# Substitutions in a minibinder against a mycobacterial Hsp90 activator homologue

The target is the Activator of Hsp90 ATPase homologue 1/2-like C-terminal domain-containing protein from Mycobacteriaceae.

Target sequence: MKDNPTNLESAVPDDANDIATIILDQFYPHPAARVWSVMVCPDAMEEWLMDPVGFRPEVGTRFRFIAFPIPVADFSGALSCEVLAATPNAVLSMRWWDMKSSKQTEWTVTWTLQEVPGGTMVTLRHEGFDLDDPASRIYRTLSERGWPGTMGRLGRCIDSAPRGGDQPPHCLVTDVSA

Starting binder sequence: MTPREIVEALIREVESTADELERRGLSPAFVHRMRASDEAAKRNLSDPEVVLSGARGKNGIFHEGMMVIAYDLLRQ

In silico complex, binder last:
Amino acid sequence: MKDNPTNLESAVPDDANDIATIILDQFYPHPAARVWSVMVCPDAMEEWLMDPVGFRPEVGTRFRFIAFPIPVADFSGALSCEVLAATPNAVLSMRWWDMKSSKQTEWTVTWTLQEVPGGTMVTLRHEGFDLDDPASRIYRTLSERGWPGTMGRLGRCIDSAPRGGDQPPHCLVTDVSA
Amino acid sequence: MTPREIVEALIREVESTADELERRGLSPAFVHRMRASDEAAKRNLSDPEVVLSGARGKNGIFHEGMMVIAYDLLRQ
Repeated sequence: MKDNPTNLESAVPDDANDIATIILDQFYPHPAARVWSVMVCPDAMEEWLMDPVGFRPEVGTRFRFIAFPIPVADFSGALSCEVLAATPNAVLSMRWWDMKSSKQTEWTVTWTLQEVPGGTMVTLRHEGFDLDDPASRIYRTLSERGWPGTMGRLGRCIDSAPRGGDQPPHCLVTDVSA
Repeated sequence: MTPREIVEALIREVESTADELERRGLSPAFVHRMRASDEAAKRNLSDPEVVLSGARGKNGIFHEGMMVIAYDLLRQ
């Protein structure tokens, strides 16, 4: 019997063990201050995550992400965002919502940094998926599969960042990753 | 070299991957979704913010997730 596991809607888990929150741990062999400075650098963020328009690492900042549209997920290519927490070297948290839809579930995305032997452990938590909504399930599936590569890109940005001392977060060359 | 050319190359990557899935008879519904993503991107080629964002980054977790799924399907 041929299984057709390639239908994205069919690839959404059967939901027998629904864990709506995505959690991913990623180690970086760098001090937390270096990880933080690259993570919140807008030039780096447009390389590793999405293009931030108006981002500052300050609680209450409202900004937008501009990204590649994904119609199958009902993602227009633009997210409205608000910074919920921005404690240097410790936590960055944001609320995301798609400005096109009144039915859109708000997501909360949180990165927590903890120094460990040899570097920094970053825990990603992505919350707010509604598993009763087929579109939200697609969002979760794409996010779950996309976060590992995204956090890998962050690692490459951290590895490549100049040791610029007193330079602000404009520290990355944006076009060398091809 | 231009931001537009870079984004067009990304679109071609999605198209060639969808074409290969289709040629192998894999995942017609997923192929349809990949092509819809490309059509949306093509419609936005006149938007400088979208073009610049696409040229600089891999456009975030949703696109990454789509391509990871597509590549995993091709490895079967």

All structures and binding outcomes here are computational predictions, and none has been measured.

## Round 1: R33→L

Predicted affinity for the R33→L variant goes up sharply from the starting design. On binder helix 2, arginine lies against target V72, whereas leucine also reaches target A11 and I70. This nonpolar patch probably suits a compact hydrophobic side chain better than a long, charged one. The pose also shifts, bringing binder V14 onto target F68. This variant becomes the reference, the best design so far, on which new substitutions are made.

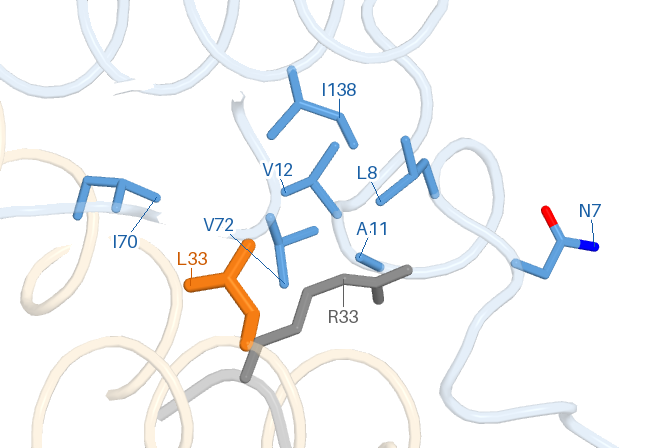
R33→L near target A11, I70 and V72, with the old side chain gray, the new one orange and target residues blue. Only one of the repeated predictions is pictured each time, with dashes for its possible hydrogen bonds; the text counts only contacts that most of the models share.

## Round 2: F62→W and G65→A

With F62→W and G65→A in place, the binder is predicted to underperform the reference by a wide margin. On binder helix 4, F62 sits among target M50, A67, I70, F75 and Y139, while G65 grazes target L142, R145 and G146. The variant cannot be placed reliably, so its contacts are unknown. Both substitutions add bulk, which suggests crowding, but neither can be blamed alone. Both are dropped.

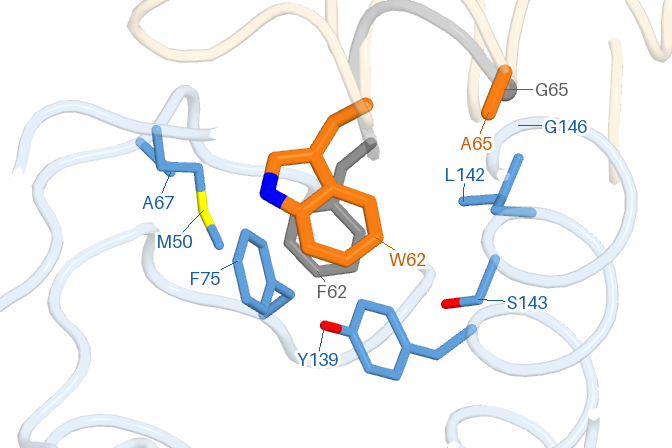
F62→W and G65→A with target M50, F75, Y139, L142 and G146.

## Round 3: G54→V

If G54→V is tested, it is expected to come out ahead of the reference. Glycine on binder helix 3 only brushes target D51, while valine rests on target A67. Nearby, binder E49 and V50 gain contact with target I66, and binder S53 forms a hydrogen bond to target D51. The added side chain may help seat the helix. V54 is carried forward.

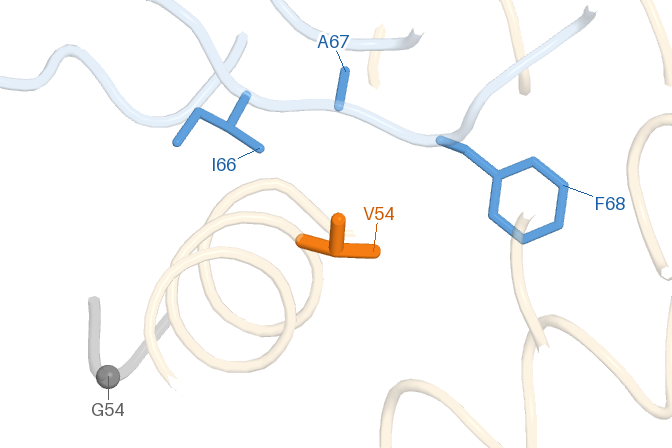
G54→V beside target I66, A67 and F68, with the old binder overlaid on the new pose.

## Round 4: V68→I

Against the reference, V68→I is computed to be far worse. Valine on binder helix 4 leans on target R145, which isoleucine hardly reaches. The pose moves: binder S37 loses its hydrogen bond to the target P69 backbone, and binder F62 leaves target L79 and W96. Even one extra carbon here seems to disturb the wider fit, so V68 stays.

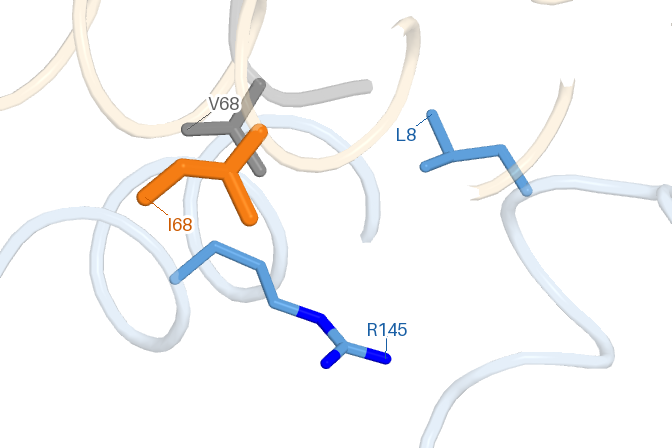
V68→I next to target L8 and R145.

## Round 5: S53→H and F62→A

Predicted affinity for the variant with S53→H and F62→A goes up. Histidine on binder helix 3 keeps serine's hydrogen bond to target D51 and its contact with I66, and extends to target V53. Alanine at binder position 62 gives up target M50, F75, L79 and W96, retaining only Y139. The gain could reflect histidine's reach, an easier fit for helix 4, or both. The pair enters the reference together.

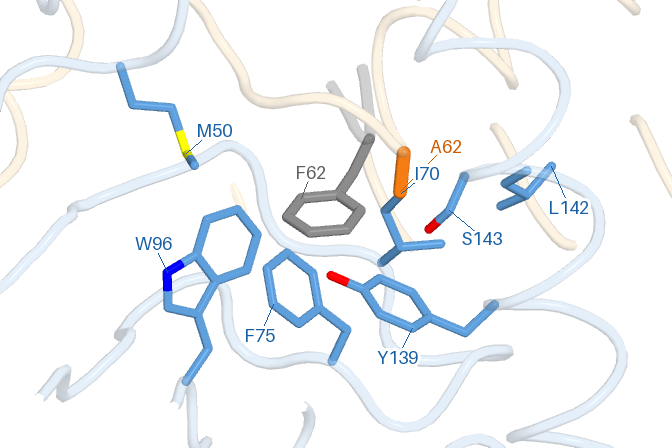
F62→A among target M50, F75, W96 and Y139.

## Round 6: S37→W

With S37→W in place, the binder roughly matches the reference in predicted binding. Serine on binder helix 2 hydrogen-bonds to the backbone of target P69, whereas tryptophan lies against target F68 and I70. The new nonpolar contact may simply offset the lost bond. S37 is retained.

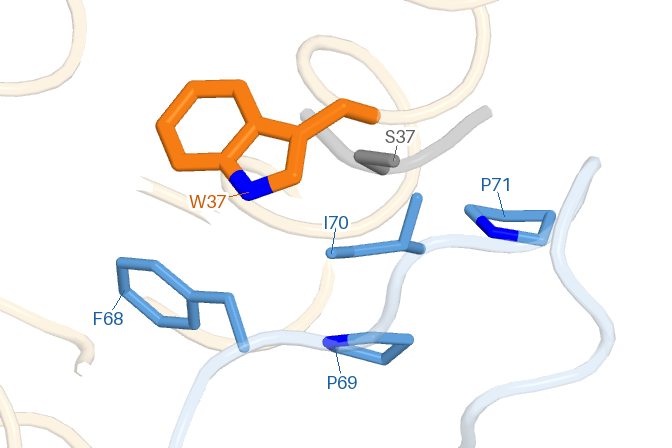
S37→W beside target F68, P69, I70 and P71.

## Round 7: N59→T

In a test, N59→T is expected to finish about level with the reference. Either residue in this binder loop touches target F68 and forms a backbone-to-backbone hydrogen bond with it. That bond requires no particular side chain, which may explain the tolerance. The reference is unchanged.

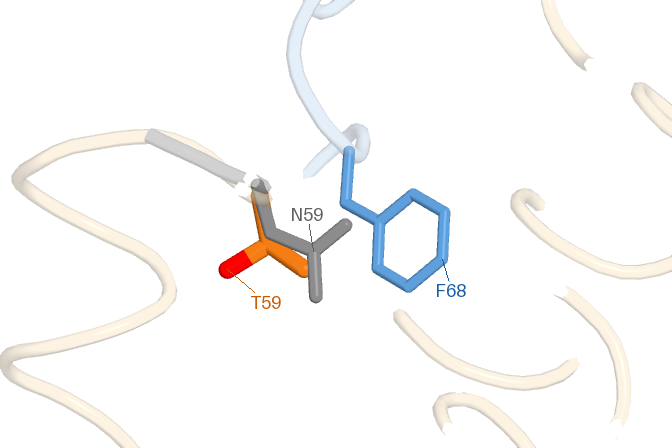
N59→T next to target F68.

## Round 8: S46→D

Compared with the reference, S46→D is modelled as about equivalent. Neither serine nor aspartate at this site on binder helix 2 makes lasting contact with the target, so the new charge presumably has little to act on. It is not kept.

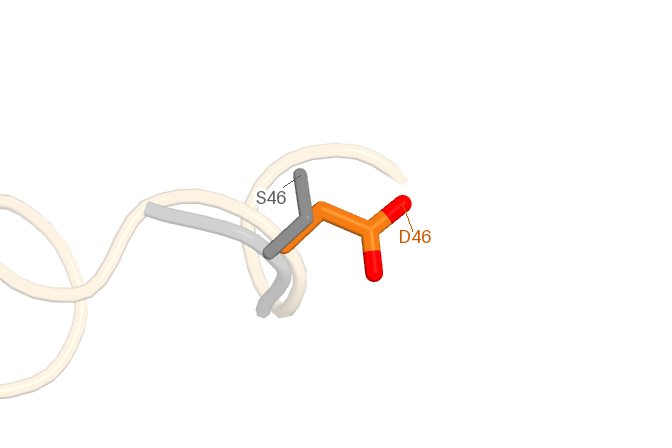
S46→D, with no target residue near enough to show.

## Round 9: D72→A

Predicted affinity for the D72→A variant stays about the same. Aspartate on binder helix 4 forms a salt bridge with target R145, and alanine has no stable partner. The bridge appears to add little, perhaps because pairing charges costs them favorable interactions with water. The reference keeps D72.

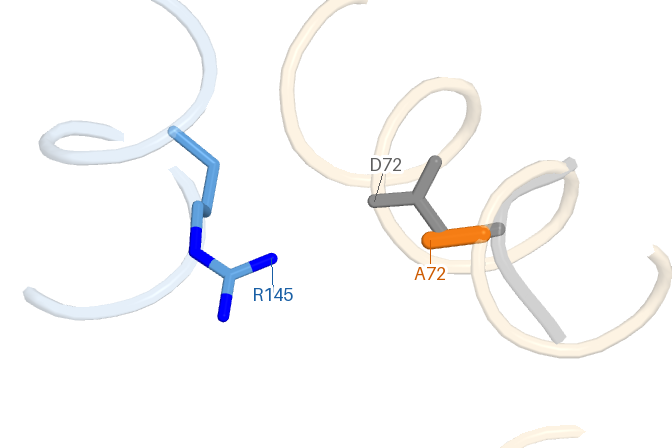
D72→A near target R145.

## Round 10: L33→F and I69→V

With L33→F and I69→V in place, the binder is predicted to underperform the reference. Phenylalanine on binder helix 2 holds on to target V72 but trades I70 for P5 and L8. On binder helix 4, valine touches target R145 just as isoleucine does. The ring may fit its patch less well than leucine, though a cost from the smaller valine cannot be excluded. Neither is adopted.

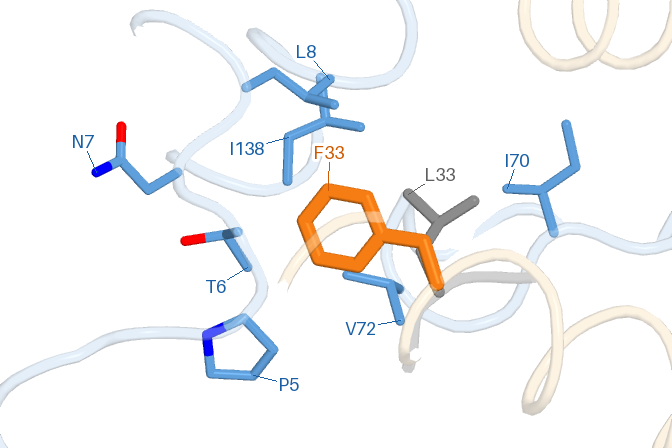
L33→F among target P5, L8, I70 and V72.

## Round 11: A36→K

If A36→K is tested, the prediction puts it roughly level with the reference. Alanine on binder helix 2 skims target P71 and V72, and lysine makes fuller contact with V72. Lysine gains no charged partner, and the extra contact seems to matter little. A36 remains.

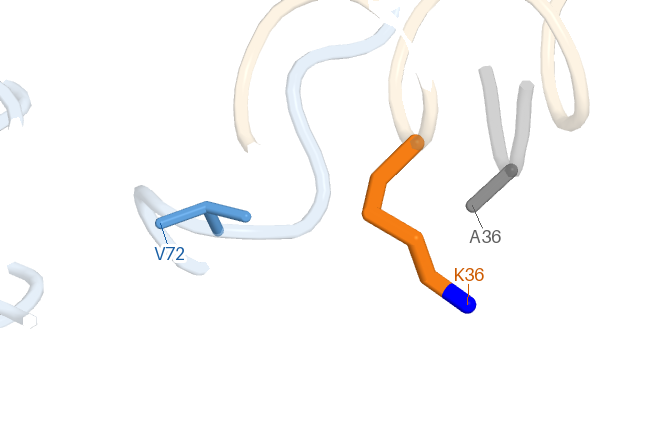
A36→K beside target V72.

## Round 12: E49→V

Relative to the reference, E49→V is computed to be worse. Glutamate on binder helix 3 forms a salt bridge with target R64 and lies against target I66, both strand residues. Valine maintains neither contact, and binder V54 also loses touch with I66. The site probably needs glutamate's length, its charge or both, and E49 stays.

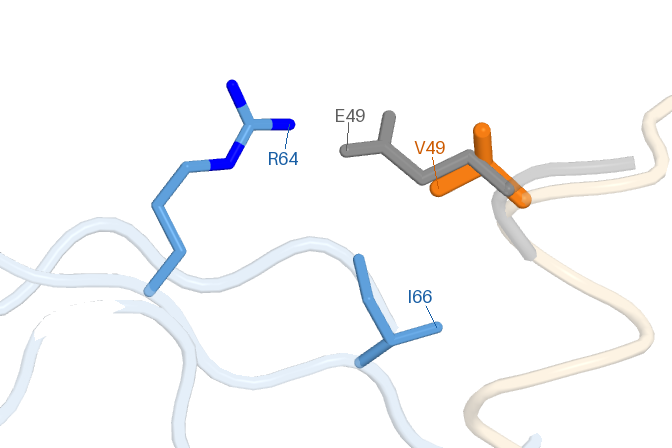
E49→V near target R64 and I66.

## Round 13: I61→H and G65→E

Predicted affinity for the variant with I61→H and G65→E goes down steeply. I61 on binder helix 4 nestles among target L49, W96, S143, G146 and W147, of which histidine keeps only W147. Glutamate presses on target L142 and G146, which glycine merely grazes, and binder E64 loses contact with target G146 and G149. A polar ring in a largely hydrophobic pocket and a bulky charge against the target helix are both plausible causes. The pair is discarded.

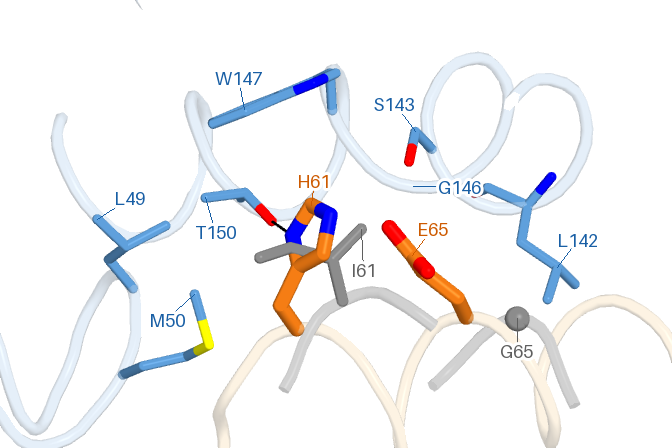
I61→H and G65→E with target L49, L142, G146 and W147.

## Round 14: F30→M and H63→Y

With F30→M and H63→Y in place, the binder is modelled to roughly match the reference. On binder helix 2, methionine loses phenylalanine's contacts with target L8 and L142. On binder helix 4, tyrosine meets target F68 as histidine does. Both sites may be tolerant, or the effects may cancel. Neither substitution is carried forward.

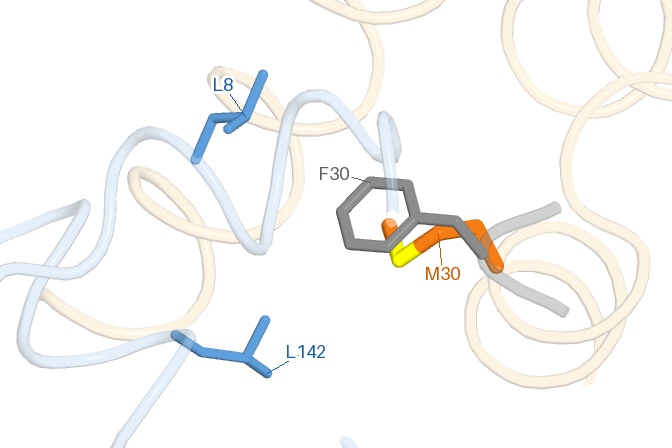
F30→M near target L8 and L142.

## Round 15: H53→E

Put to a test, H53→E is expected to come out behind the reference. Glutamate on binder helix 3 still touches target I66, but loses the hydrogen bond to target D51 and the contact with target V53. It forms a salt bridge with target R64 while binder E49 loses its own, so the new bridge seems only to replace an existing one. H53 is kept.

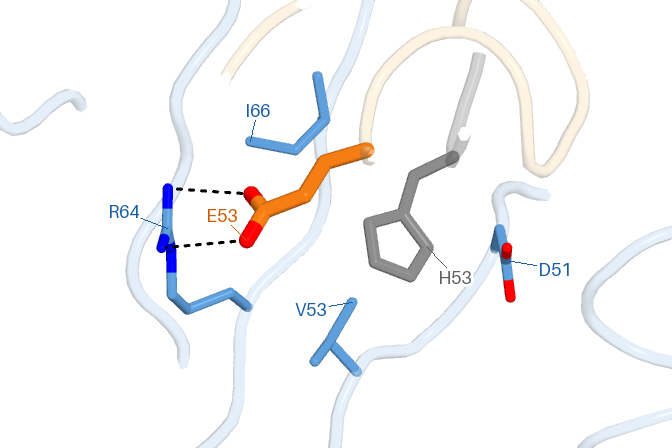
H53→E among target D51, V53, R64 and I66.

## Round 16: S27→E

Set against the reference, S27→E is predicted to be about equivalent. This binder loop position has no persistent target contact with either side chain, which fits the lack of effect. S27 stays.

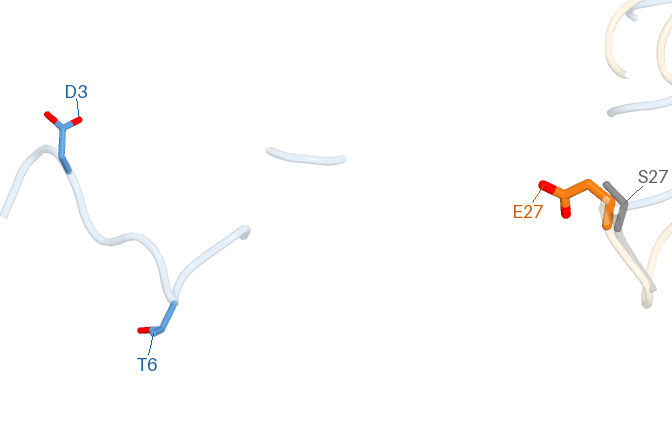
S27→E with target D3 and T6.

## Round 17: N59→I

Predicted affinity for the N59→I variant is essentially unchanged. The binder loop residue loses its backbone hydrogen bond and contact with target F68, and isoleucine only brushes target L49 and R153. The contacts do not explain why this costs so little. The reference keeps N59.

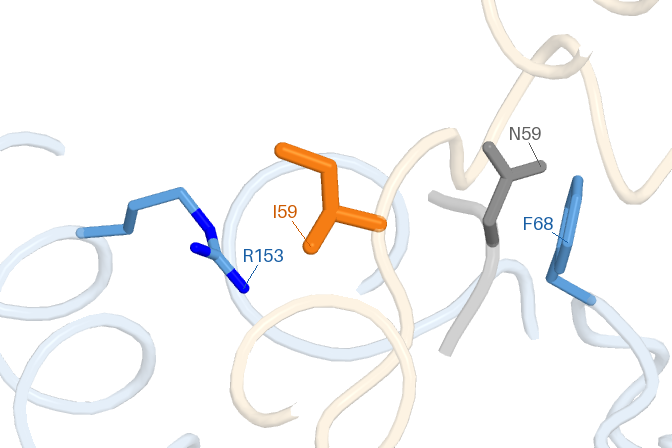
N59→I with target F68 and R153.

## The best design

The best design is the reference from round 5, carrying R33→L, S53→H, G54→V and F62→A. It is predicted to bind far better than the start, with a confidently modelled interface.

Final binder sequence: MTPREIVEALIREVESTADELERRGLSPAFVHLMRASDEAAKRNLSDPEVVLHVARGKNGIAHEGMMVIAYDLLRQ

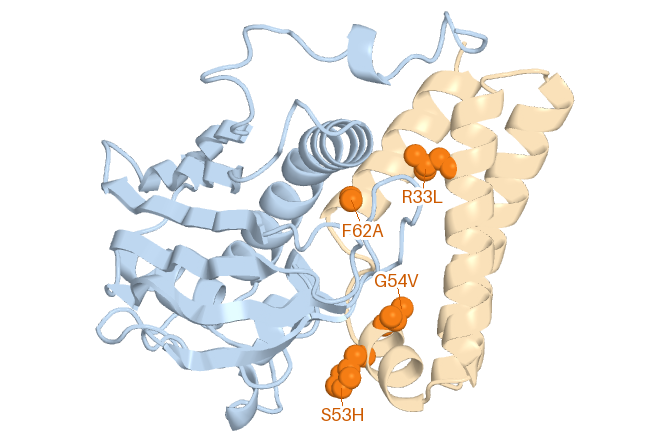
The final complex, with the target pale blue, the binder pale orange and side chains that differ from the start as orange spheres.

## What this target wants from a binder

The predictions favor compact hydrophobic side chains along the target stretch from I66 to V72: leucine at binder position 33 and valine at 54, each beneficial as a single substitution. Binder I11, V14, A41 and H63 surround target F68 in the same stretch. On helix 3, the favored polar residues have separate partners, with binder E49 bridging to target R64 and binder H53 hydrogen-bonding to target D51.

On binder helix 4, the favored arrangement places I61 against target L49, W96 and W147, with small residues at 62 and 65 and valine at 68. The evidence for 61, 62 and 65 comes only from paired substitutions. Binder E64 bonds to target T150 and R153, though it is never varied.

The predictions argue against isoleucine at binder position 68, valine at 49 and a competing glutamate at 53. They also disfavor the binder pairs W62 with A65, H61 with E65, and F33 with V69. The substitutions tried at binder positions 27, 36, 37, 46, 59 and 72, and at 30 and 63 together, leave predicted binding about where it is.